# Antibody Fv edits against a pit viper pyrin domain protein

The chemical problem at this site was one of mixed character: acidic side chains lay close to methionines, leucines and small alanines on a largely helical surface. A binder had to cover the nonpolar parts without stranding the charges. The target was pyrin domain-containing protein 1 from Crotalinae, and the sequence may represent only one domain of it. All structures and changes in binding described here were predicted, not measured.

Target sequence: MSVSVRDYIGKVLRDLTDDEFRRFKANLRDYQVGPGYENIPRGQLQNADALTVSDLLISYYCEDYAMEVASAVLMASNCMPQAQMLLGR

Starting antibody Fv: VH: EVKLEESGGGLVQPGGSMKLSCVASGITFSKYGQSWVRQSPEKGLEWVAEIRPKSQKYATHYAASVKGRFTISRDDSKSSVYLQMNNLRPEDTGIYYCTTGRFRIIRFQYWGQGTSLTVSS VL: DIVLTQSPASLAVSLGQRATISCRASESVKNVNINYLNWFQQRPGQPPKLLIYAGSYLQSGVPARFSGSGSGTDFSLNIHPMEEDDTAMYFCQQNYKDVTTFGGGTKLEIK

This is the structural model for those sequences.
């Protein structure tokens, strides 16, 4: 309840290994987002840490769609436990 | 336990109108998308309409077969979703299910028991 | 619209054996590595119930004897071992496009 969506996404992403996080950022770059949204540019993701990626997700997609995009991209990155944390929130 | 309860179905003549209602409990309704899915022996399961949560500006989407005739709406204070159906056709006959899901990948996560609509002379 | 074609239309399987139901999409429902293909069970007189989402992930509370496989355009639902309570209609459904569609259904019975 007291944890913001931004902080929760950041916490979940920090739980990834370096390899998993790199895969997450690559898959997020390539994920086909819905009408009216843009993909986050590669340059913004390249050196971003977990909290920065969470901020970018919220900035580009707002809270609810950011949760959905992050969940889908975690699944695409073979990070199902983390995807389920977001799906269950 | 998530519960969805539809109401408002019945018999109506072609060209007539009907409004369906669905009340949800066991979820934070305002964060969920709401949909109607209908079922008939001839066409099987057919998605009808969707309304997104407030965070997505209550955006609505309709199947081509009902666009212009049906209107989906929601009242978050009553945890309710509605389907106003105008200019009804025999092809609209079927069981109408209220469905809900948090994310579009699991758009139809929970289902009601359905309400029957018959459009016949 | 994406058309989903299920086969067979009807299937009778002996208790304890394997049932396999196929779903073919008219175009890919894959976004990156995620397949936007779900499976539903509808027992007689009941609404549909979600079994499998994203091609292969079990919904909470669904027994492990249900499994989903496939990618892109070709998907399968497997039930092994077949039990009496599995007599139902089974539908695939895609969420790849805003206009979501269902397969025509497969009736599964105990032989």
């Amino acid at each position: 309840m007291s944890v913001s969506v931004r902080d929760y996404i950041g916490k979940v992403l920090r739980d990834l290994t370096d390899d998993e996080f790199r895969r997450f950022k690559a898959n997020l770059r390539d994920y086909q987002v819905g009408p009216g949204y843009e993909n986050i540019p590669r340059g913004q993701l390249q050196n971003a840490d977990a909290l920065t990626v969470s901020d970018l997700l919220i900035s580009y997609y707002c809270e609810d769609y950011a949760m959905e995009v992050a969940s889908a991209v975690l699944m695409a990155s073979n990070c199902m436990p983390q995807a389920q944390m977001l799906l269950g929130r | 336990e998530v519960k969805l309860e539809e109401s408002g179905g019945g018999l109506v003549q072609p060209g007539g109108s009907m409004k369906l209602s669905c009340v949800a409990s066991g979820i934070t309704f305002s964060k969920y998308g709401q949909s109607w899915v209908r079922q008939s022996p001839e066409k099987g399961l057919e998605w009808v309409a969707e309304i997104r949560p407030k965070s997505q500006k209550y955006a609505t989407h309709y199947a081509a077969s009902v666009k212009g005739r049906f209107t989906i709406s929601r009242d978050d204070s009553k945890s309710s979703v509605y389907l106003q159906m105008n200019n009804l056709r025999p092809e609209d006959t079927g069981i109408y299910y209220c469905t809900t899901g948090r994310f579009r990948i699991i758009r139809f996560q929970y289902w009601g028991q359905g309400t029957s609509l018959t459009v016949s002379s | 619209d994406i058309v989903l074609t299920q086969s067979p239309a009807s299937l009778a399987v002996s208790l304890g054996q394997r049932a396999t139901i196929s779903c073919r999409a008219s175009e890919s429902v894959k976004n990156v590595n995620i397949n936007y293909l779900n499976w539903f069970q509808q027992r007689p007189g009941q609404p549909p119930k979600l079994l499998i989402y994203a091609g292969s992930y079990l919904q909470s509370g669904v027994p492990a004897r249900f499994s989903g496989s496939g990618s892109g355009t070709d998907f399968s639902l497997n039930i092994h071992p077949m039990e009496e309570d599995d007599t139902a209609m089974y539908f695939c459904q895609q969420n790849y496009k805003d206009v979501t569609t269902f397969g025509g259904g497969t009736k599964l019975e105990i032989k």

Numbering runs sequentially along each chain rather than following an antibody scheme. Heavy and light residues belong to the binder. A script chose the edits, and each trial was made on and compared with the best design so far, called the baseline.

## Trial 1: heavy Q56F

Heavy Gln56, in CDR-H2, had no steady contact with the target. Given Q56F, the variant was expected to far surpass the baseline in binding, and it became the new baseline.

The phenylalanine lay against target Asp64 and Tyr65. Heavy Arg52 also gained a salt bridge to target Glu68, while heavy Arg104 lost its backbone hydrogen bond to that residue. The ring probably supplied a broad packing surface that the flexible, polar glutamine had not.

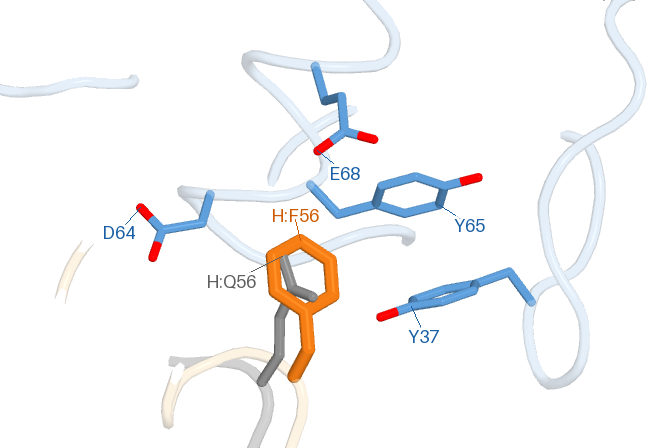
Heavy Q56F near target Asp64, Tyr65 and Glu68, with the old side chain gray, the new one orange and target residues blue. Each close-up shows one of several predicted models, with close polar atoms joined by dashes; the text counts only contacts that most of the models share.

## Trial 2: heavy F56K and light V32T

Heavy Phe56 rested on target Asp64 and Tyr65, and light Val32, in CDR-L1, on target Asn27, Asp30 and Tyr31. The predicted effect of F56K with V32T was a large drop in binding.

The variant could not be placed reliably on the target. Both edits made nonpolar contact residues more polar, a plausible cause, but their effects could not be separated.

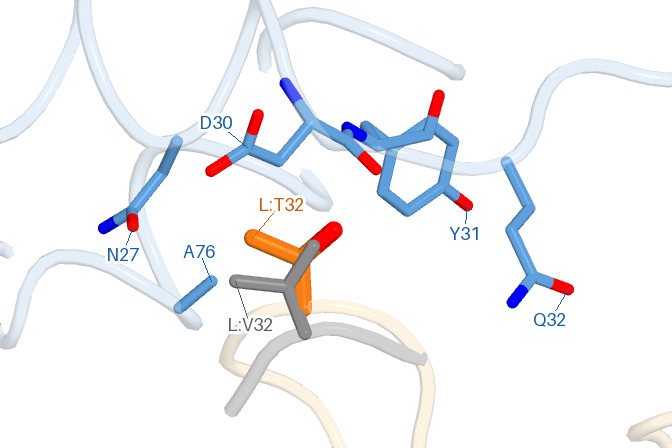
Light V32T near target Asn27, Asp30 and Tyr31, with the variant laid onto the earlier design's pose.

## Trial 3: light G55A

Light Gly55, in CDR-L2, made no consistent target contact. Predicted affinity was essentially retained with G55A, and the baseline stood.

Alanine did not engage the target either, so the added methyl group apparently had nothing to offer.

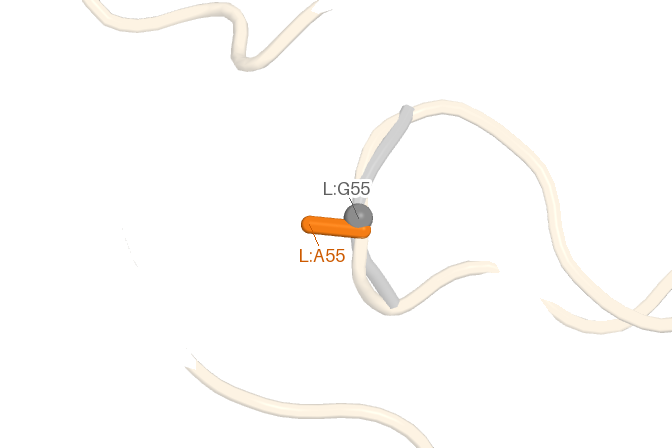
Light G55A, with no target residue close enough to be drawn.

## Trial 4: heavy K31S

Heavy Lys31, in CDR-H1, formed a salt bridge with target Asp64. In the model, the K31S variant seemed to bind less strongly than the baseline and was dropped.

Serine only grazed Asp64. Being short and neutral, it presumably could not replace lysine's reach or charge.

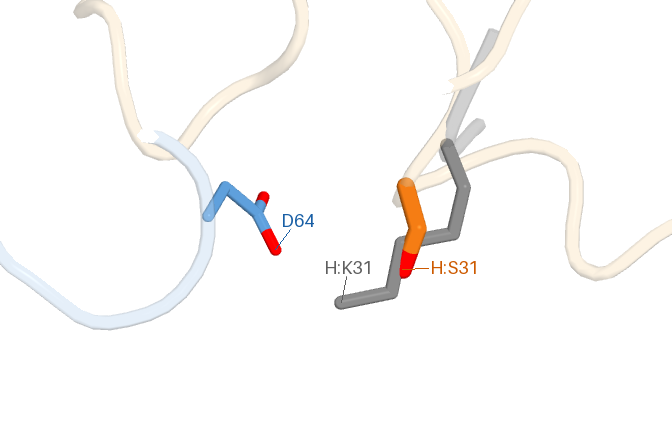
Heavy K31S beside target Asp64.

## Trial 5: heavy R102Q and light Y53T

Heavy Arg102, in CDR-H3, hydrogen-bonded to the backbone of target Arg89, and light Tyr53, a framework residue, lay against target Met80. Given R102Q and Y53T, binding was expected to fall far short of the baseline.

Neither new residue held a contact. Light Ile34 picked up target Ala72, but heavy Phe56 lost target Asp64, and light Asn31 and Val32 lost their packing with target Tyr31 and Asn27, respectively. Shortening both side chains may have unsettled the wider fit.

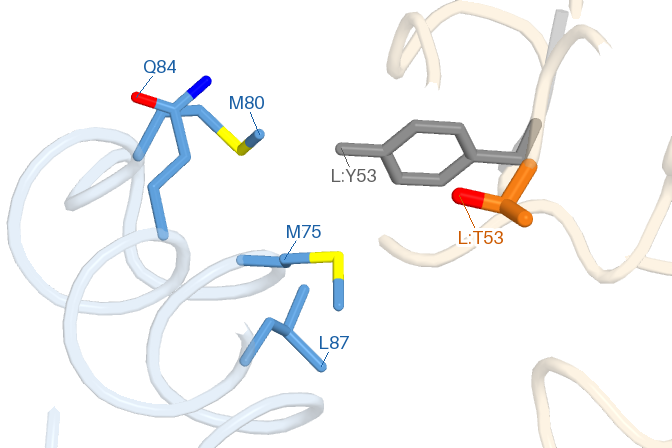
Light Y53T near target Met75, Met80, Gln84 and Leu87.

## Trial 6: heavy Q109L and light Y36F

Heavy Gln109, in CDR-H3, had no regular target contact, while light Tyr36, in CDR-L1, hydrogen-bonded to target Tyr31. Q109L with Y36F improved predicted binding, and both edits entered the baseline.

Leu109 stayed off the target, and Phe36, lacking the hydroxyl, only brushed Tyr31. The contacts did not explain the gain, and neither edit could be credited alone.

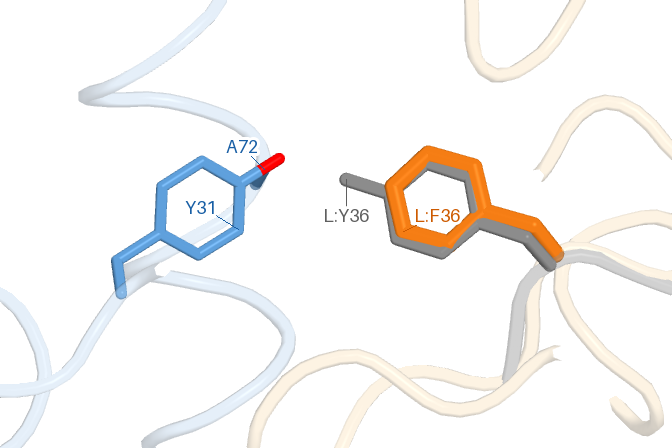
Light Y36F near target Tyr31 and Ala72.

## Trial 7: heavy F56S and light Y57L

Heavy Phe56 covered target Asp64 and Tyr65, and light Tyr57, in CDR-L2, lay on target Met75 and Met80. With F56S and Y57L, predicted affinity was greatly diminished.

Ser56 hydrogen-bonded to Asp64, and Leu57 kept only Met80. Heavy Arg104 regained its backbone bond to target Glu68, but the salt bridges from heavy Lys31 and Arg52 disappeared, as did light Tyr53's contact with Met80. The new hydrogen bonds were probably poor compensation for the lost aromatic packing and charge pairs.

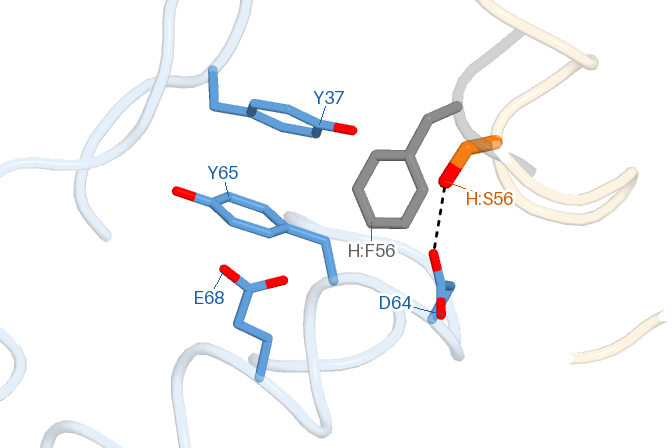
Heavy F56S near target Asp64, Tyr65 and Glu68.

## Trial 8: heavy S55N and R102D

Heavy Ser55, in CDR-H2, sat against target Asp64 and hydrogen-bonded to it, while heavy Arg102 bonded to the target Arg89 backbone. The S55N and R102D variant appeared, by prediction, to bind far less strongly.

No dependable pose emerged. Reversing a charge near the target's acidic residues could have caused repulsion, although the larger asparagine may also have contributed.

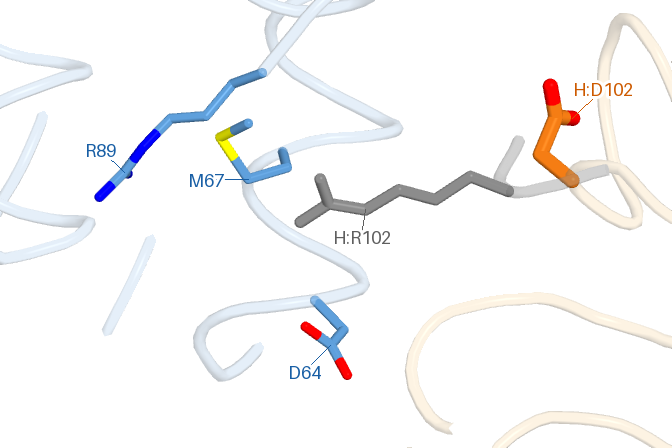
Heavy R102D near target Asp64, Met67 and Arg89, with the variant laid onto the earlier design's pose.

## Trial 9: light N31R and N33P

In CDR-L1, light Asn31 lay against target Tyr31 and Gln32 and hydrogen-bonded to the Gln32 backbone. Light Asn33 touched target Ala76 and bonded to its backbone. Given N31R and N33P, the variant was expected to trail the baseline by a wide margin.

Its position on the target was uncertain. Arginine's bulk or proline's backbone constraint could each have distorted this close-fitting loop.

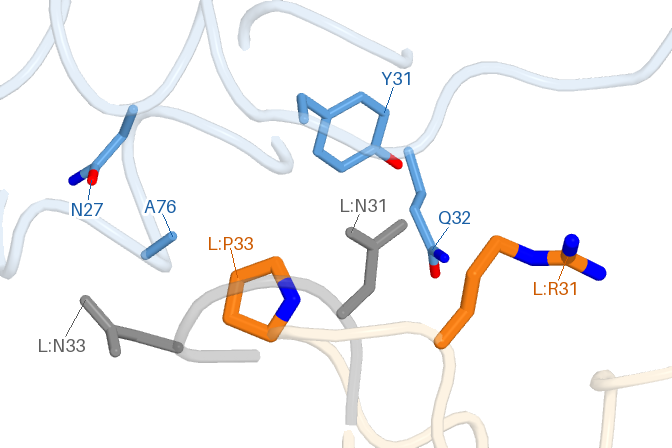
Light N31R and N33P near target Asn27, Tyr31, Gln32 and Ala76.

## Trial 10: heavy R104S and light F36A

Heavy Arg104, in CDR-H3, rested against target Glu68, and light Phe36 had marginal contact with target Tyr31. Together, R104S and F36A reduced computed binding.

Ser104 hydrogen-bonded to Glu68 through both backbone and side chain, but Ala36 lost touch with the target, and light Tyr53 lost a contact it had acquired with target Leu87. Removing a positive charge near Glu68, or a ring that supported neighboring loops, may have outweighed the new bonds.

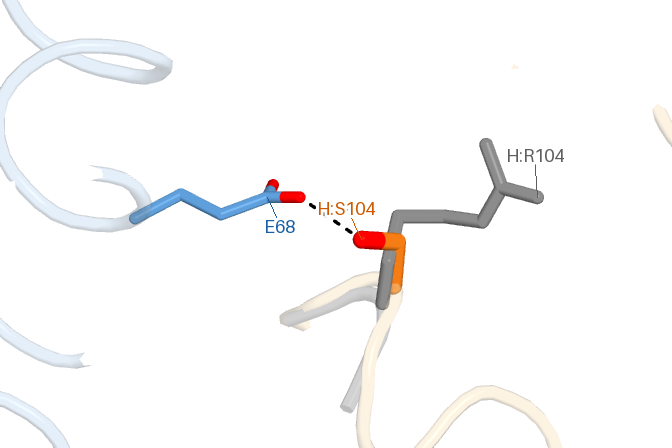
Heavy R104S beside target Glu68.

## Trial 11: light N33Y and F36L

Light Asn33 touched target Ala76 and bonded to its backbone, while light Phe36 skimmed target Tyr31. Predicted affinity fell steeply with N33Y and F36L.

Tyr33 lay against target Asn27 and Ala76 without the hydrogen bond, and Leu36 made no steady contact. Light Val32 lost Asn27, and light Tyr96, in CDR-L3, lost its bond to target Gln32. The bulky tyrosine may have displaced its neighbor, though F36L could share the blame.

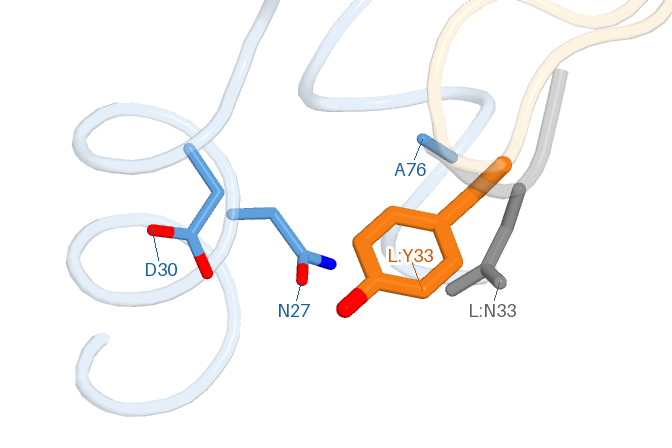
Light N33Y near target Asn27, Asp30 and Ala76.

## Trial 12: heavy F103I and light A54S

Heavy Phe103, in CDR-H3, nestled among target Met67, Glu68 and Leu87. Light Ala54, in CDR-L2, just reached target Met75. The modelled F103I and A54S variant seemed to bind much more weakly.

It had no trustworthy placement. Branched isoleucine may have fitted poorly where a flat ring had been, but the added serine hydroxyl near Met75 could also have mattered.

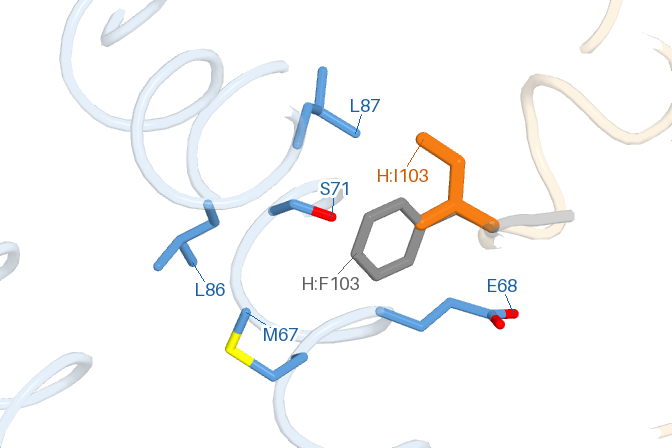
Heavy F103I near target Met67, Glu68 and Leu87, with the variant laid onto the earlier design's pose.

## Trial 13: heavy R102Y

Heavy Arg102 hydrogen-bonded to the backbone of target Arg89. Given R102Y alone, binding was expected to fall well below the baseline.

The complex no longer had a well-defined pose. This single edit implicated position 102 directly: arginine's long, positively charged hydrogen-bond donor probably suited the spot in a way that a rigid, neutral ring could not.

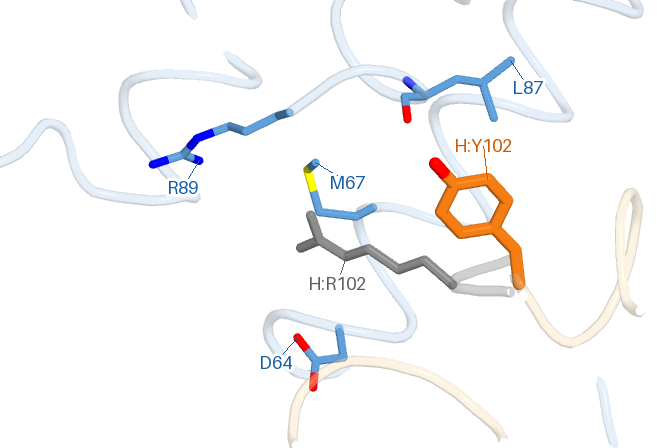
Heavy R102Y near target Asp64, Met67 and Arg89, with the variant laid onto the earlier design's pose.

## Trial 14: heavy R102T and F103M

Heavy Arg102 held the target Arg89 backbone, and heavy Phe103 contacted target Met67, Glu68 and Leu87. The computed effect of R102T with F103M was a large reduction in binding.

Thr102 was disengaged, and Met103 kept Glu68 and Leu87 but not Met67. Heavy Lys31 lost its salt bridge, and light Tyr53 lost Leu87. Arginine's removal might have sufficed, so methionine's own cost remained unclear.

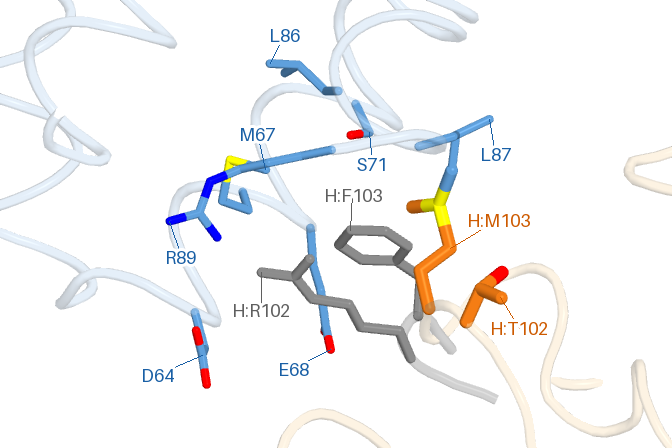
Heavy R102T and F103M near target Met67, Glu68, Leu87 and Arg89.

## Trial 15: heavy S55R and light Y53W

Heavy Ser55 touched and hydrogen-bonded to target Asp64. Light Tyr53 by now lay against target Met75, Met80 and Leu87 and bonded to target Gln84. With S55R and Y53W, predicted affinity was far lower than the baseline's.

Trp53 kept the packing but not the hydrogen bond. Arg55 leaned on Asp64 and formed a salt bridge with target Glu68, while heavy Arg52 lost that same bridge and heavy Phe56 lost Asp64. The new arginine may simply have competed with its neighbors.

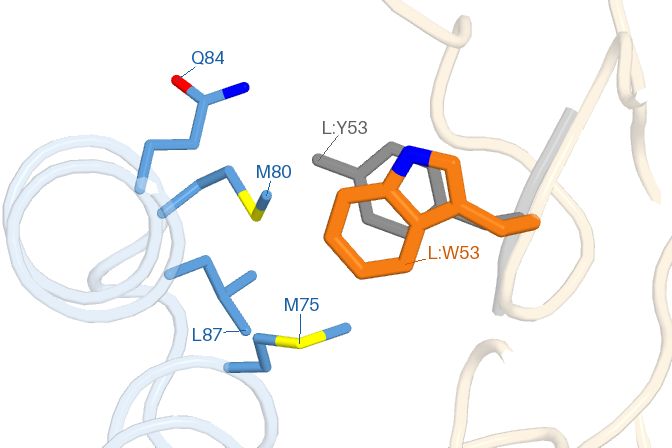
Light Y53W near target Met75, Met80, Gln84 and Leu87.

## Trial 16: heavy I105V

Heavy Ile105, in CDR-H3, touched target Met75. The I105V variant seemed, in the prediction, to bind about as strongly as the baseline, which was kept.

Valine preserved the contact, suggesting that isoleucine's extra carbon added little.

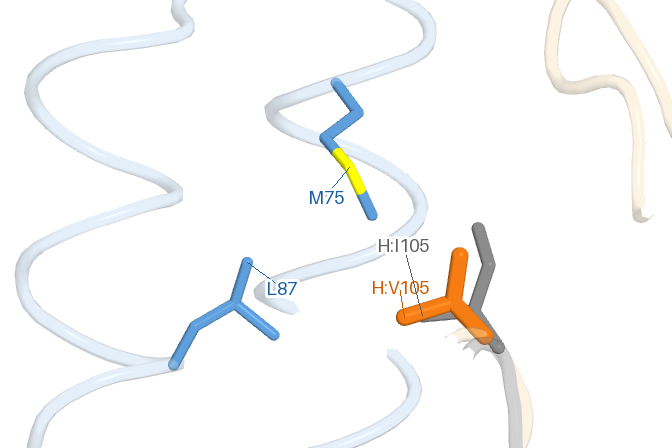
Heavy I105V near target Met75 and Leu87.

## Trial 17: light I34L and Y53L

Light Ile34, in CDR-L1, rested on target Met75 and Ala76. Light Tyr53 contacted target Met75, Met80 and Leu87 and bonded to target Gln84. Given I34L and Y53L, the variant was expected to surpass the baseline in binding, and both edits were kept.

Leu34 added target Ala72, while Leu53 retained only Met75. Heavy Ile106 gained Leu87, and light Asn33 lost its hydrogen bond to the Ala76 backbone. A better nonpolar fit along this helix may have outweighed the lost bonds, though neither edit was tested alone.

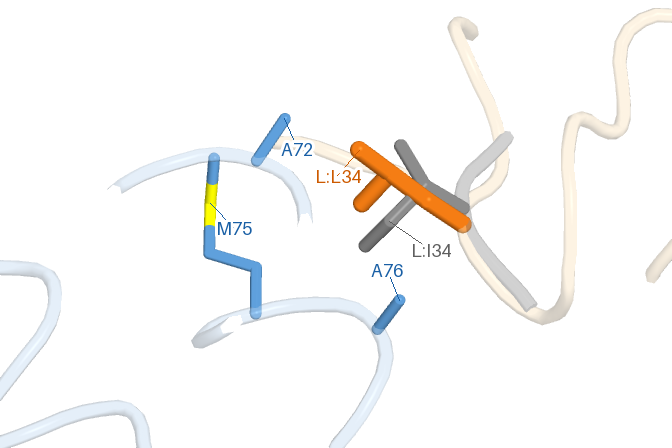
Light I34L near target Ala72, Met75 and Ala76.

## The final design

The best design carried heavy Q56F and Q109L with light I34L, Y36F and Y53L. It had a confidently modelled interface and was predicted to bind far better than the starting Fv.

Final sequence: VH: EVKLEESGGGLVQPGGSMKLSCVASGITFSKYGQSWVRQSPEKGLEWVAEIRPKSFKYATHYAASVKGRFTISRDDSKSSVYLQMNNLRPEDTGIYYCTTGRFRIIRFLYWGQGTSLTVSS VL: DIVLTQSPASLAVSLGQRATISCRASESVKNVNLNFLNWFQQRPGQPPKLLILAGSYLQSGVPARFSGSGSGTDFSLNIHPMEEDDTAMYFCQQNYKDVTTFGGGTKLEIK

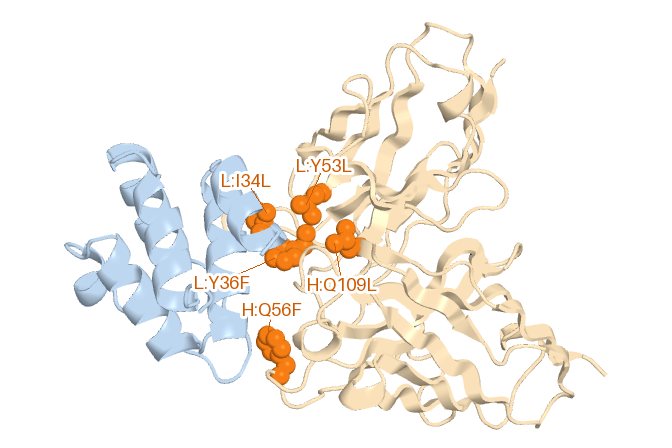
The whole final complex, with the target pale blue, the binder pale orange and side chains that differ from the start as orange spheres.

## What this target wants from a binder

Around target Asp64 and Glu68, the predictions favored positive partners at heavy Lys31 and Arg52, a small hydrogen-bonding residue at heavy Ser55, and a ring at heavy Phe56 reaching target Tyr65. They also favored heavy Arg102 for the target Arg89 backbone. Single edits supported Lys31, Phe56 and Arg102, while the case for other positions rested mostly on paired edits and contacts.

The nonpolar surface was served by heavy Phe103 at target Met67 and Leu87, heavy Ile106 at Leu87, and aliphatic residues around target Met75: heavy Ile105 (or valine), light Leu34 and light Leu53. Light Tyr57 touched target Met80 and bonded to the Met75 backbone. Compact light Asn31, Val32 and Asn33 fitted the region around target Tyr31 and Ala76, with light Tyr96 bonding to target Gln32.

The predictions argued against replacing heavy Arg102 or shortening heavy Lys31. More tentatively, they disfavored removing the rings at heavy 56 and 103 or light 36 and 57, enlarging heavy Ser55, and putting bulk or proline at light 31 and 33. Extra hydrogen bonds were a poor guide, since both improvements from paired edits came despite losing some.